# Editing a minibinder against 8-oxo-dGTP diphosphatase

The target was 8-oxo-dGTP diphosphatase from Bdellovibrionota.

Target sequence: MSVKFVSVVIPLKKQDLSWKAWVQLRREDGPLDGQYEFPGGKIESGETSFQAAARELKEEVAVEYAEEQFSLFQITRHDYSDRKVCLHFHLLEVKDEQSGWSRGQWCDLGDIPKHMLEANRPIVEKLKDYLEQEPNLGEWK

Starting binder: MSKEEEKIEELEAEAREFADLLLELVRRVVRAIKSGKMSPEEIAKAYRKKLKKILKEHKEMVEKILNQ

Predicted structure:
């Protein structure tokens, strides 16, 4: 059974003393239509998950960040009947105002679990707990 | 897919995870130095603690895969 490696980016910005995350509306001909997801995609041969995070963000969201600006938050593994999936979740703190940011929207973290793909909801809850500790992203607490 | 091929794929997955964890660890050290919020001794202690955990978990996972 093969393993599929996916890099996922959770772009975050602090606005009015609260955190918002960038999400994209999933559109498909099937049951997941209308749910939100984070940008991301398959990690290609020869890439680190950080390089894939930067590449996928540029491709899907039209913004450009250096791979060093992403911090690895969580790795999750999921066993499906036909494959195993390994997800690398990266955080990106957005402090600049690049002109891209297409095909999605900024949502308060409090609202995201209501609209998120079920597989991503535990990560959002863990992220909320992490951010309540008022960290500087990518640093030890 | 053969049992040996599955082990190889699992070992490659573990290697990728291990490499990413080490890269993040070093980047956390760099950020800690730049922030100035931690003394060099505090940074070294946090680094050693986290590295020890990463190495232990990697070793255990590799041994588990090899013994399947």

All structures and changes in binding described here were predicted by computation, and none was measured.

## Trial 1: Lys37Arg and Lys50Gly

For predicted binding to the target, Lys37Arg with Lys50Gly was highly beneficial. The starting binder could not be placed reliably on the target, but this variant could. Arg37, in the loop between the binder's helices, lay against target Asn136 and formed a salt bridge with target Glu139. Gly50, in the second helix, made no lasting contact. Arginine's broad, charged tip plausibly helped hold the target's C-terminal tail, although the effects of the two edits could not be separated. Both were carried forward.

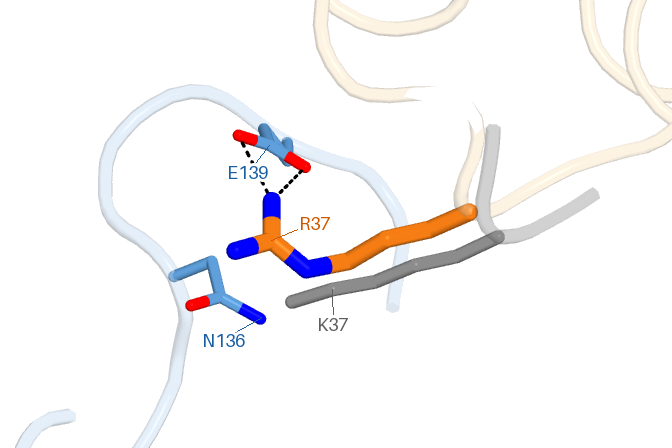
Lys37Arg near target Asn136 and Glu139, with the old side chain gray, the new one orange and the target's residues blue. Dashes in these pictures mark polar contacts in a single prediction; a bond that most other predictions lack is treated as absent in the text.

## Trial 2: Met38Phe

What Met38Phe produced was much weaker predicted binding. In the binder's loop, Met38 had rested against target Trp140, and with phenylalanine there the complex had no dependable model. A flexible methionine can probably mould itself to the indole in a way that a rigid ring cannot. Met38 stayed.

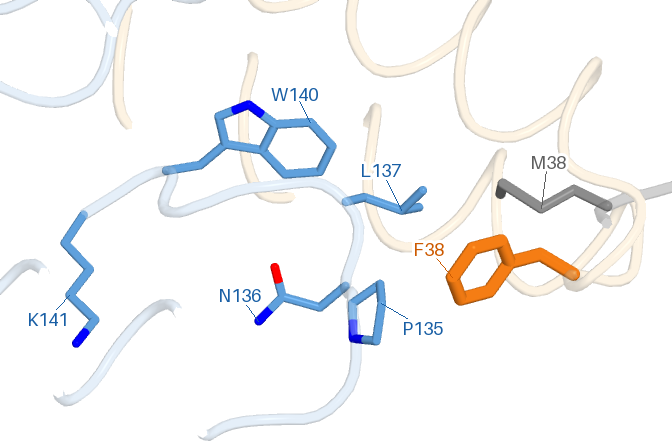
Met38Phe with target Pro135, Asn136, Leu137, Trp140 and Lys141.

## Trial 3: Glu9Ala and Ala46Gly

With Glu9Ala and Ala46Gly, the binder was predicted to underperform the best design so far. Glu9, in the first helix, had touched target Ser2 and hydrogen-bonded to the backbone of target Val3, whereas alanine only grazed target Met1. In the second helix, losing the Ala46 methyl group left little contact with target Trp140. Either trimming could explain the loss, and glycine may also have loosened the helix. Neither edit was kept.

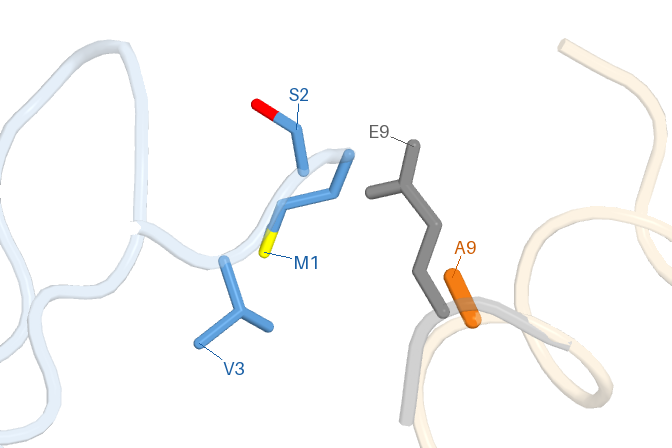
Glu9Ala beside target Met1, Ser2 and Val3.

## Trial 4: Leu23Phe

Incorporating Leu23Phe reduced predicted affinity. Both side chains at this first-helix position lay against target Phe50, but the neighbours shifted. Binder Asp20 lost its contact with Phe50, and binder Arg27 exchanged a salt bridge with target Glu67 for a hydrogen bond to the backbone of target Glu68. The larger ring seemed to disturb its surroundings more than it helped, and leucine was retained.

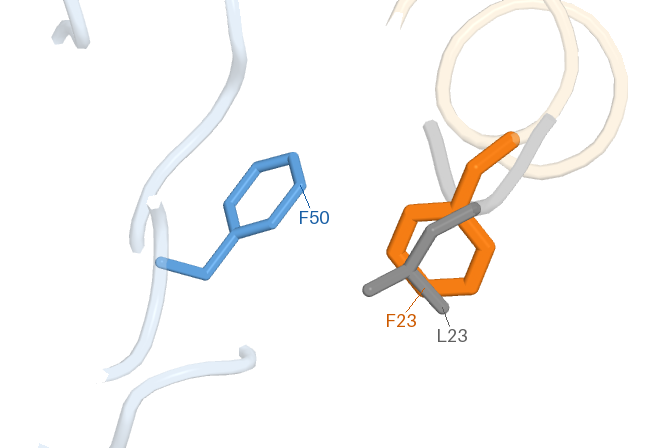
Leu23Phe next to target Phe50.

## Trial 5: Glu24Arg

In the prediction, Glu24Arg was very harmful to binding. Glu24, in the first helix, had nestled against target Ser71 and Leu72 and hydrogen-bonded to the Leu72 backbone. The arginine variant could not be positioned with confidence. A carboxylate can accept a hydrogen bond from a backbone amide on an exposed strand, and the longer, positive arginine presumably could not take over that job. The edit was dropped.

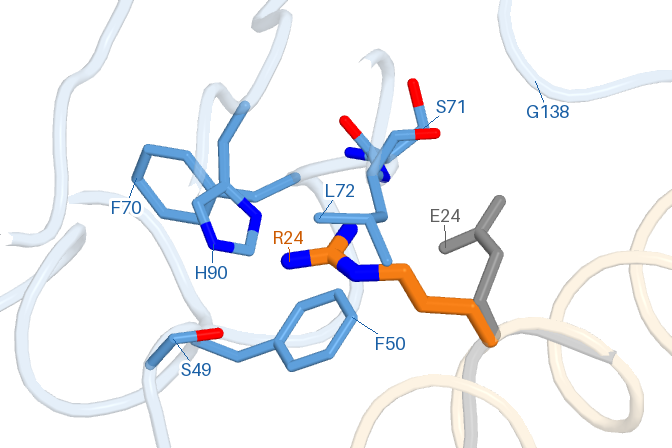
Glu24Arg, with the variant laid onto the earlier design's pose, among target Ser49, Phe50, Phe70, Ser71, Leu72, His90 and Gly138.

## Trial 6: Asp20Glu and Arg31Lys

Together, Asp20Glu and Arg31Lys gave far weaker predicted binding, and no reliable arrangement of the complex remained. Both positions were in the first helix. Asp20 had hydrogen-bonded to target Ser49 and His88 and touched target Phe50. Arg31 had linked the backbones of target Phe70 and Gly138. Both edits preserved charge, but lysine lacks the spread of hydrogen-bond donors that lets arginine span separate carbonyls. That was a possible cause, though this trial could not assign blame. The pair was discarded.

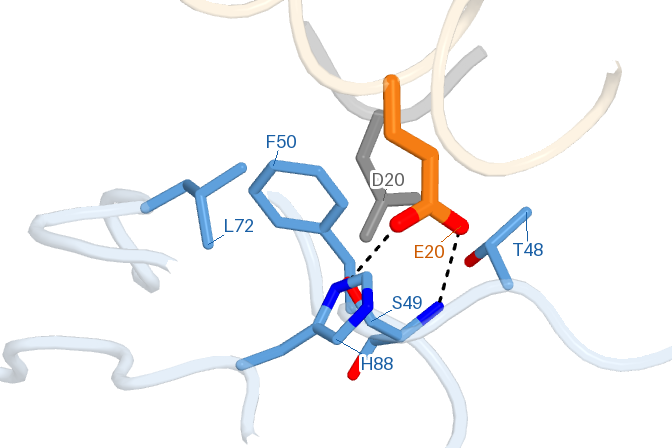
Asp20Glu with target Thr48, Ser49, Phe50, Leu72 and His88.

## Trial 7: Glu24Trp and Arg28Lys

Carrying Glu24Trp and Arg28Lys, the binder fell far below the best design so far in the prediction, again without a trustworthy placement. Tryptophan removed the carboxylate that had bonded to the target's Leu72 backbone, as arginine had earlier. One helical turn along, Arg28 had lain across target Gly138 and Trp140 while hydrogen-bonding to the backbone of target Glu139. Lysine would probably reproduce that flat contact poorly. Either edit might have been enough, and neither was retained.

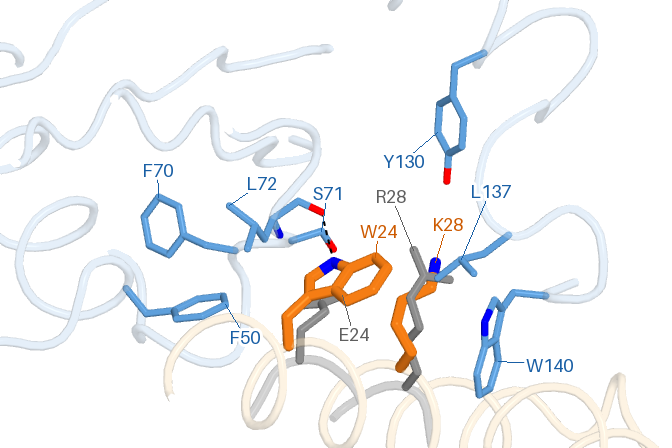
Glu24Trp and Arg28Lys with target Phe50, Phe70, Ser71, Leu72, Tyr130, Leu137 and Trp140.

## Trial 8: Glu14Trp and Leu21Trp

Introducing Glu14Trp and Leu21Trp into the first helix lowered expected affinity. Trp14 still touched target Arg77 but gave up the glutamate's salt bridge. Trp21 spread over target Leu72, Phe73 and Ile75, where leucine had only brushed Leu72, and binder Glu24 gained a hydrogen bond to target Ser71. However, binder Arg28 and Arg31 lost their backbone hydrogen bonds to target Glu139 and Gly138, respectively. The added hydrophobic contact apparently did not repay these polar losses, and both edits were set aside.

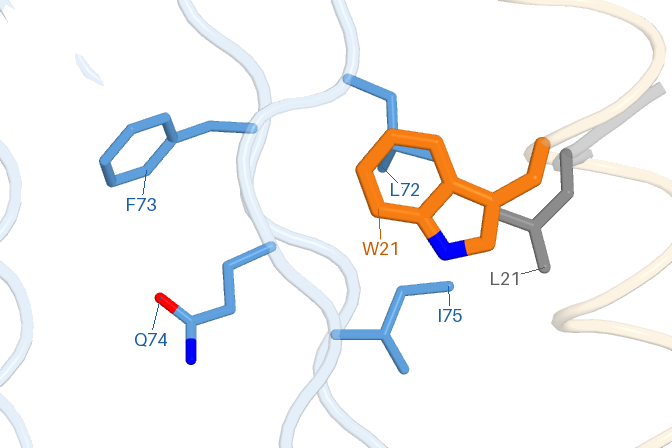
Leu21Trp beside target Leu72, Phe73, Gln74 and Ile75.

## Trial 9: Leu23Pro and Glu42Gln

For modelled binding, Leu23Pro with Glu42Gln was severely harmful, leaving the binder's position uncertain. Leu23 had sat against target Phe50, while Glu42, in the second helix, had only skimmed target Lys141. Proline was the likelier culprit, since it lacks the amide hydrogen needed in the middle of a helix, but it was not tested alone. Neither edit went forward.

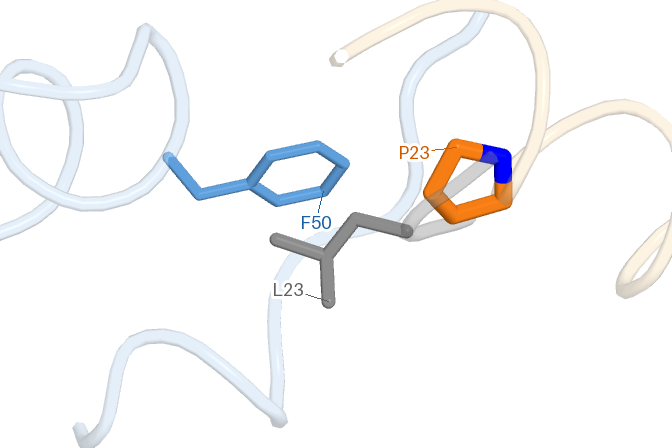
Leu23Pro next to target Phe50.

## Trial 10: Glu17Val

What Glu17Val produced was tighter predicted binding. Glu17, in the first helix, had contacted target Ile75 and formed a salt bridge with target Arg77. Valine gave up that bridge and sat lightly among target Phe5, Ile75, Arg77, Cys86 and His88. Elsewhere, binder Ser35 gained a hydrogen bond to target Glu139, and binder Glu9 lost contact with target Ser2. This largely nonpolar patch of sheet may have suited a small hydrophobic group better than a partly buried charge, although such light contacts did not fully explain the gain. Val17 joined the best design so far.

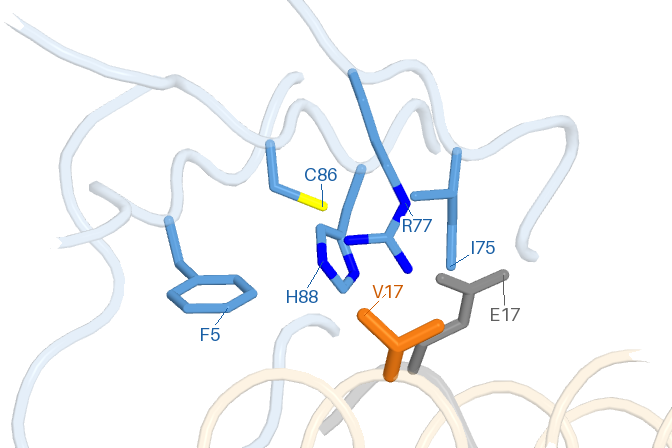
Glu17Val among target Phe5, Ile75, Arg77, Cys86 and His88.

## Trial 11: Glu10Asp

With Glu10Asp, the binder was predicted to perform much like the best design so far. Near the start of the first helix, aspartate formed a salt bridge with target Lys84, which glutamate had hardly reached, and binder Val17 settled against target Ile75. An exposed ion pair often yields little because water already solvates both partners, which may have applied here. Glu10 remained.

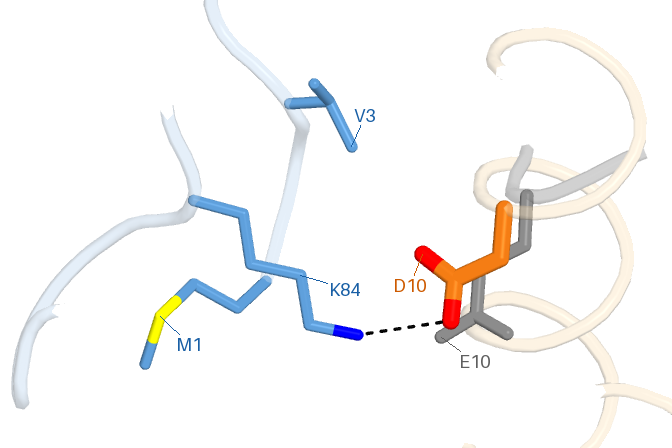
Glu10Asp with target Met1, Val3 and Lys84.

## Trial 12: Arg16Lys

Incorporating Arg16Lys left predicted affinity essentially unaltered. Lysine preserved this first-helix position's contact with target Phe5 but lost a hydrogen bond to the backbone of target Glu47. Binder Val17 again closed on target Ile75. The aliphatic stem common to both side chains probably mattered more than the tip. The edit was not adopted.

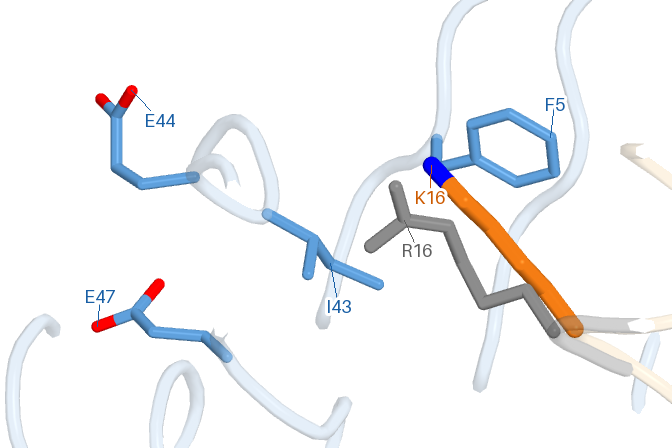
Arg16Lys with target Phe5, Ile43, Glu44 and Glu47.

## Trial 13: Arg37Asp

For computed binding, Arg37Asp was strongly detrimental. In the binder's loop, Arg37 had hydrogen-bonded to target Asn136 and paired with target Glu139, but aspartate held no stable contact. Binder Arg28 also lost its hold on target Gly138 and Glu139, and binder Arg27 lost its salt bridge with target Glu67. New contacts with target Lys84, Ile75 and Phe50 did not compensate. A short acid was probably both out of reach and repelled by Glu139. This single edit supported a real role for Arg37, which stayed.

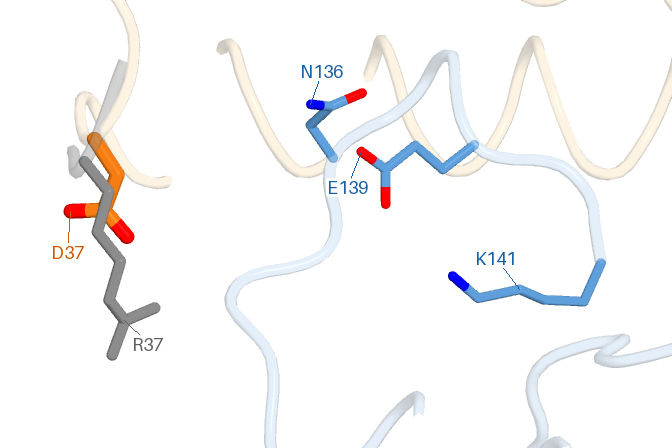
Arg37Asp near target Asn136, Glu139 and Lys141.

## Trial 14: Leu25Phe and Met38Ile

Combining Leu25Phe and Met38Ile produced much weaker predicted binding, with no convincing model of the complex. Leu25, in the first helix, and Met38, in the loop, had both pressed against target Trp140, with Met38 also touching target Lys141. The replacements were still hydrophobic, so shape was the likely problem: a bulkier ring on one side of the tryptophan and a branched side chain on the other. Their separate effects were unknown, and both were dropped.

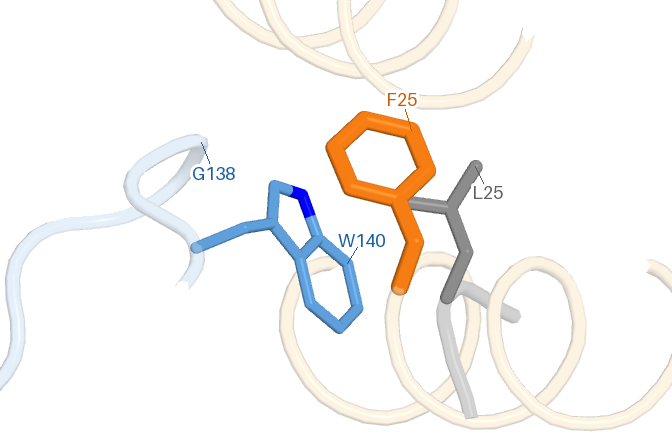
Leu25Phe beside target Gly138 and Trp140.

## Trial 15: Met38Tyr and Ala46Leu

With Met38Tyr and Ala46Leu, the binder was expected to underperform the best design so far. Tyr38 hydrogen-bonded to the backbone of target Trp140 but lost methionine's close fit against Trp140 and Lys141. Leu46 still touched Trp140, as alanine had. Meanwhile, binder Leu25 lost that tryptophan, and binder Arg28 let go of target Gly138 and Glu139. Extra bulk from either edit may have nudged the target's tail out of its seat. Neither was kept.

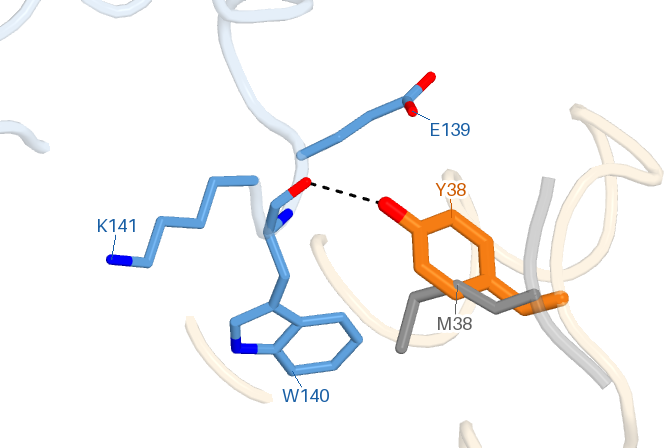
Met38Tyr with target Glu139, Trp140 and Lys141.

## Trial 16: Asp20Glu and Lys49Glu

Incorporating Asp20Glu and Lys49Glu boosted predicted affinity. Asp20 had hydrogen-bonded to target Ser49 and His88. The longer glutamate left His88 and engaged both the side chain and backbone of Ser49. Binder Val17 gained firmer contact with target Ile75, while binder Arg27 lost contact with target Glu68. Position 49, in the binder's second helix, had no persistent target contact before or after, though its charge reversal could have acted indirectly, so neither edit could take sole credit. Both were carried forward. The result also cast suspicion on Arg31Lys in trial 6, although that binder had lacked Val17 and Glu49.

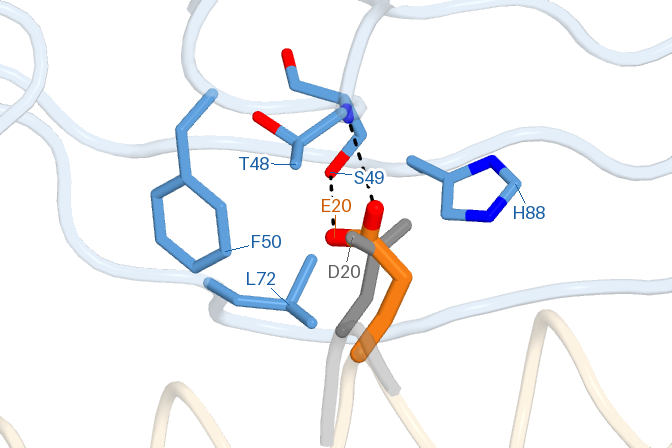
Asp20Glu with target Thr48, Ser49, Phe50, Leu72 and His88.

## The final design

The best design overall carried Glu17Val, Asp20Glu, Lys37Arg, Lys49Glu and Lys50Gly. It had a confidently modelled interface and was predicted to bind far better than the starting binder.

Final binder: MSKEEEKIEELEAEARVFAELLLELVRRVVRAIKSGRMSPEEIAKAYREGLKKILKEHKEMVEKILNQ

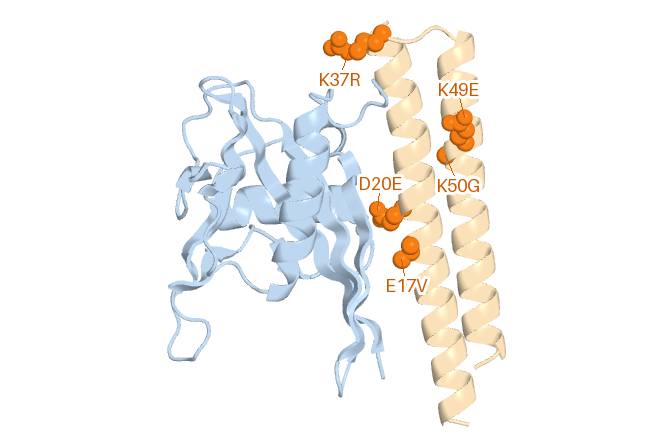
The whole final complex, with the target pale blue, the binder pale orange and the side chains that differ from the start as orange spheres.

## What the target wanted from a binder

The predictions favored a close fit around the target's C-terminal tail. Binder Leu25, Arg28, Val29, Ala32, Met38 and Ala46 surrounded target Trp140, and flexible methionine at 38 fared better than every variant that replaced it. Arginines at binder positions 28, 31 and 37 supplied hydrogen bonds to the tail, with Arg37 also pairing with target Glu139. The evidence was most direct for Arg37, since the other two were changed only in paired edits.

Along the binder's first helix, the predictions favored glutamate at 24 for the target's Leu72 backbone, leucine at 23 against target Phe50, and a small nonpolar residue at 17 near target Ile75. An acid at binder position 20 suited target Ser49, and binder Glu14 paired with target Arg77. Binder positions 10 and 16 tolerated conservative swaps.

The changes to avoid, on these predictions, were charge reversal at binder positions 24 or 37, added bulk or a lost methyl around target Trp140, large aromatics in the first helix, and probably a mid-helix proline or lysine at 28 or 31. A new contact was no guarantee of better predicted binding, especially when the binder's hold on the target's tail loosened with it.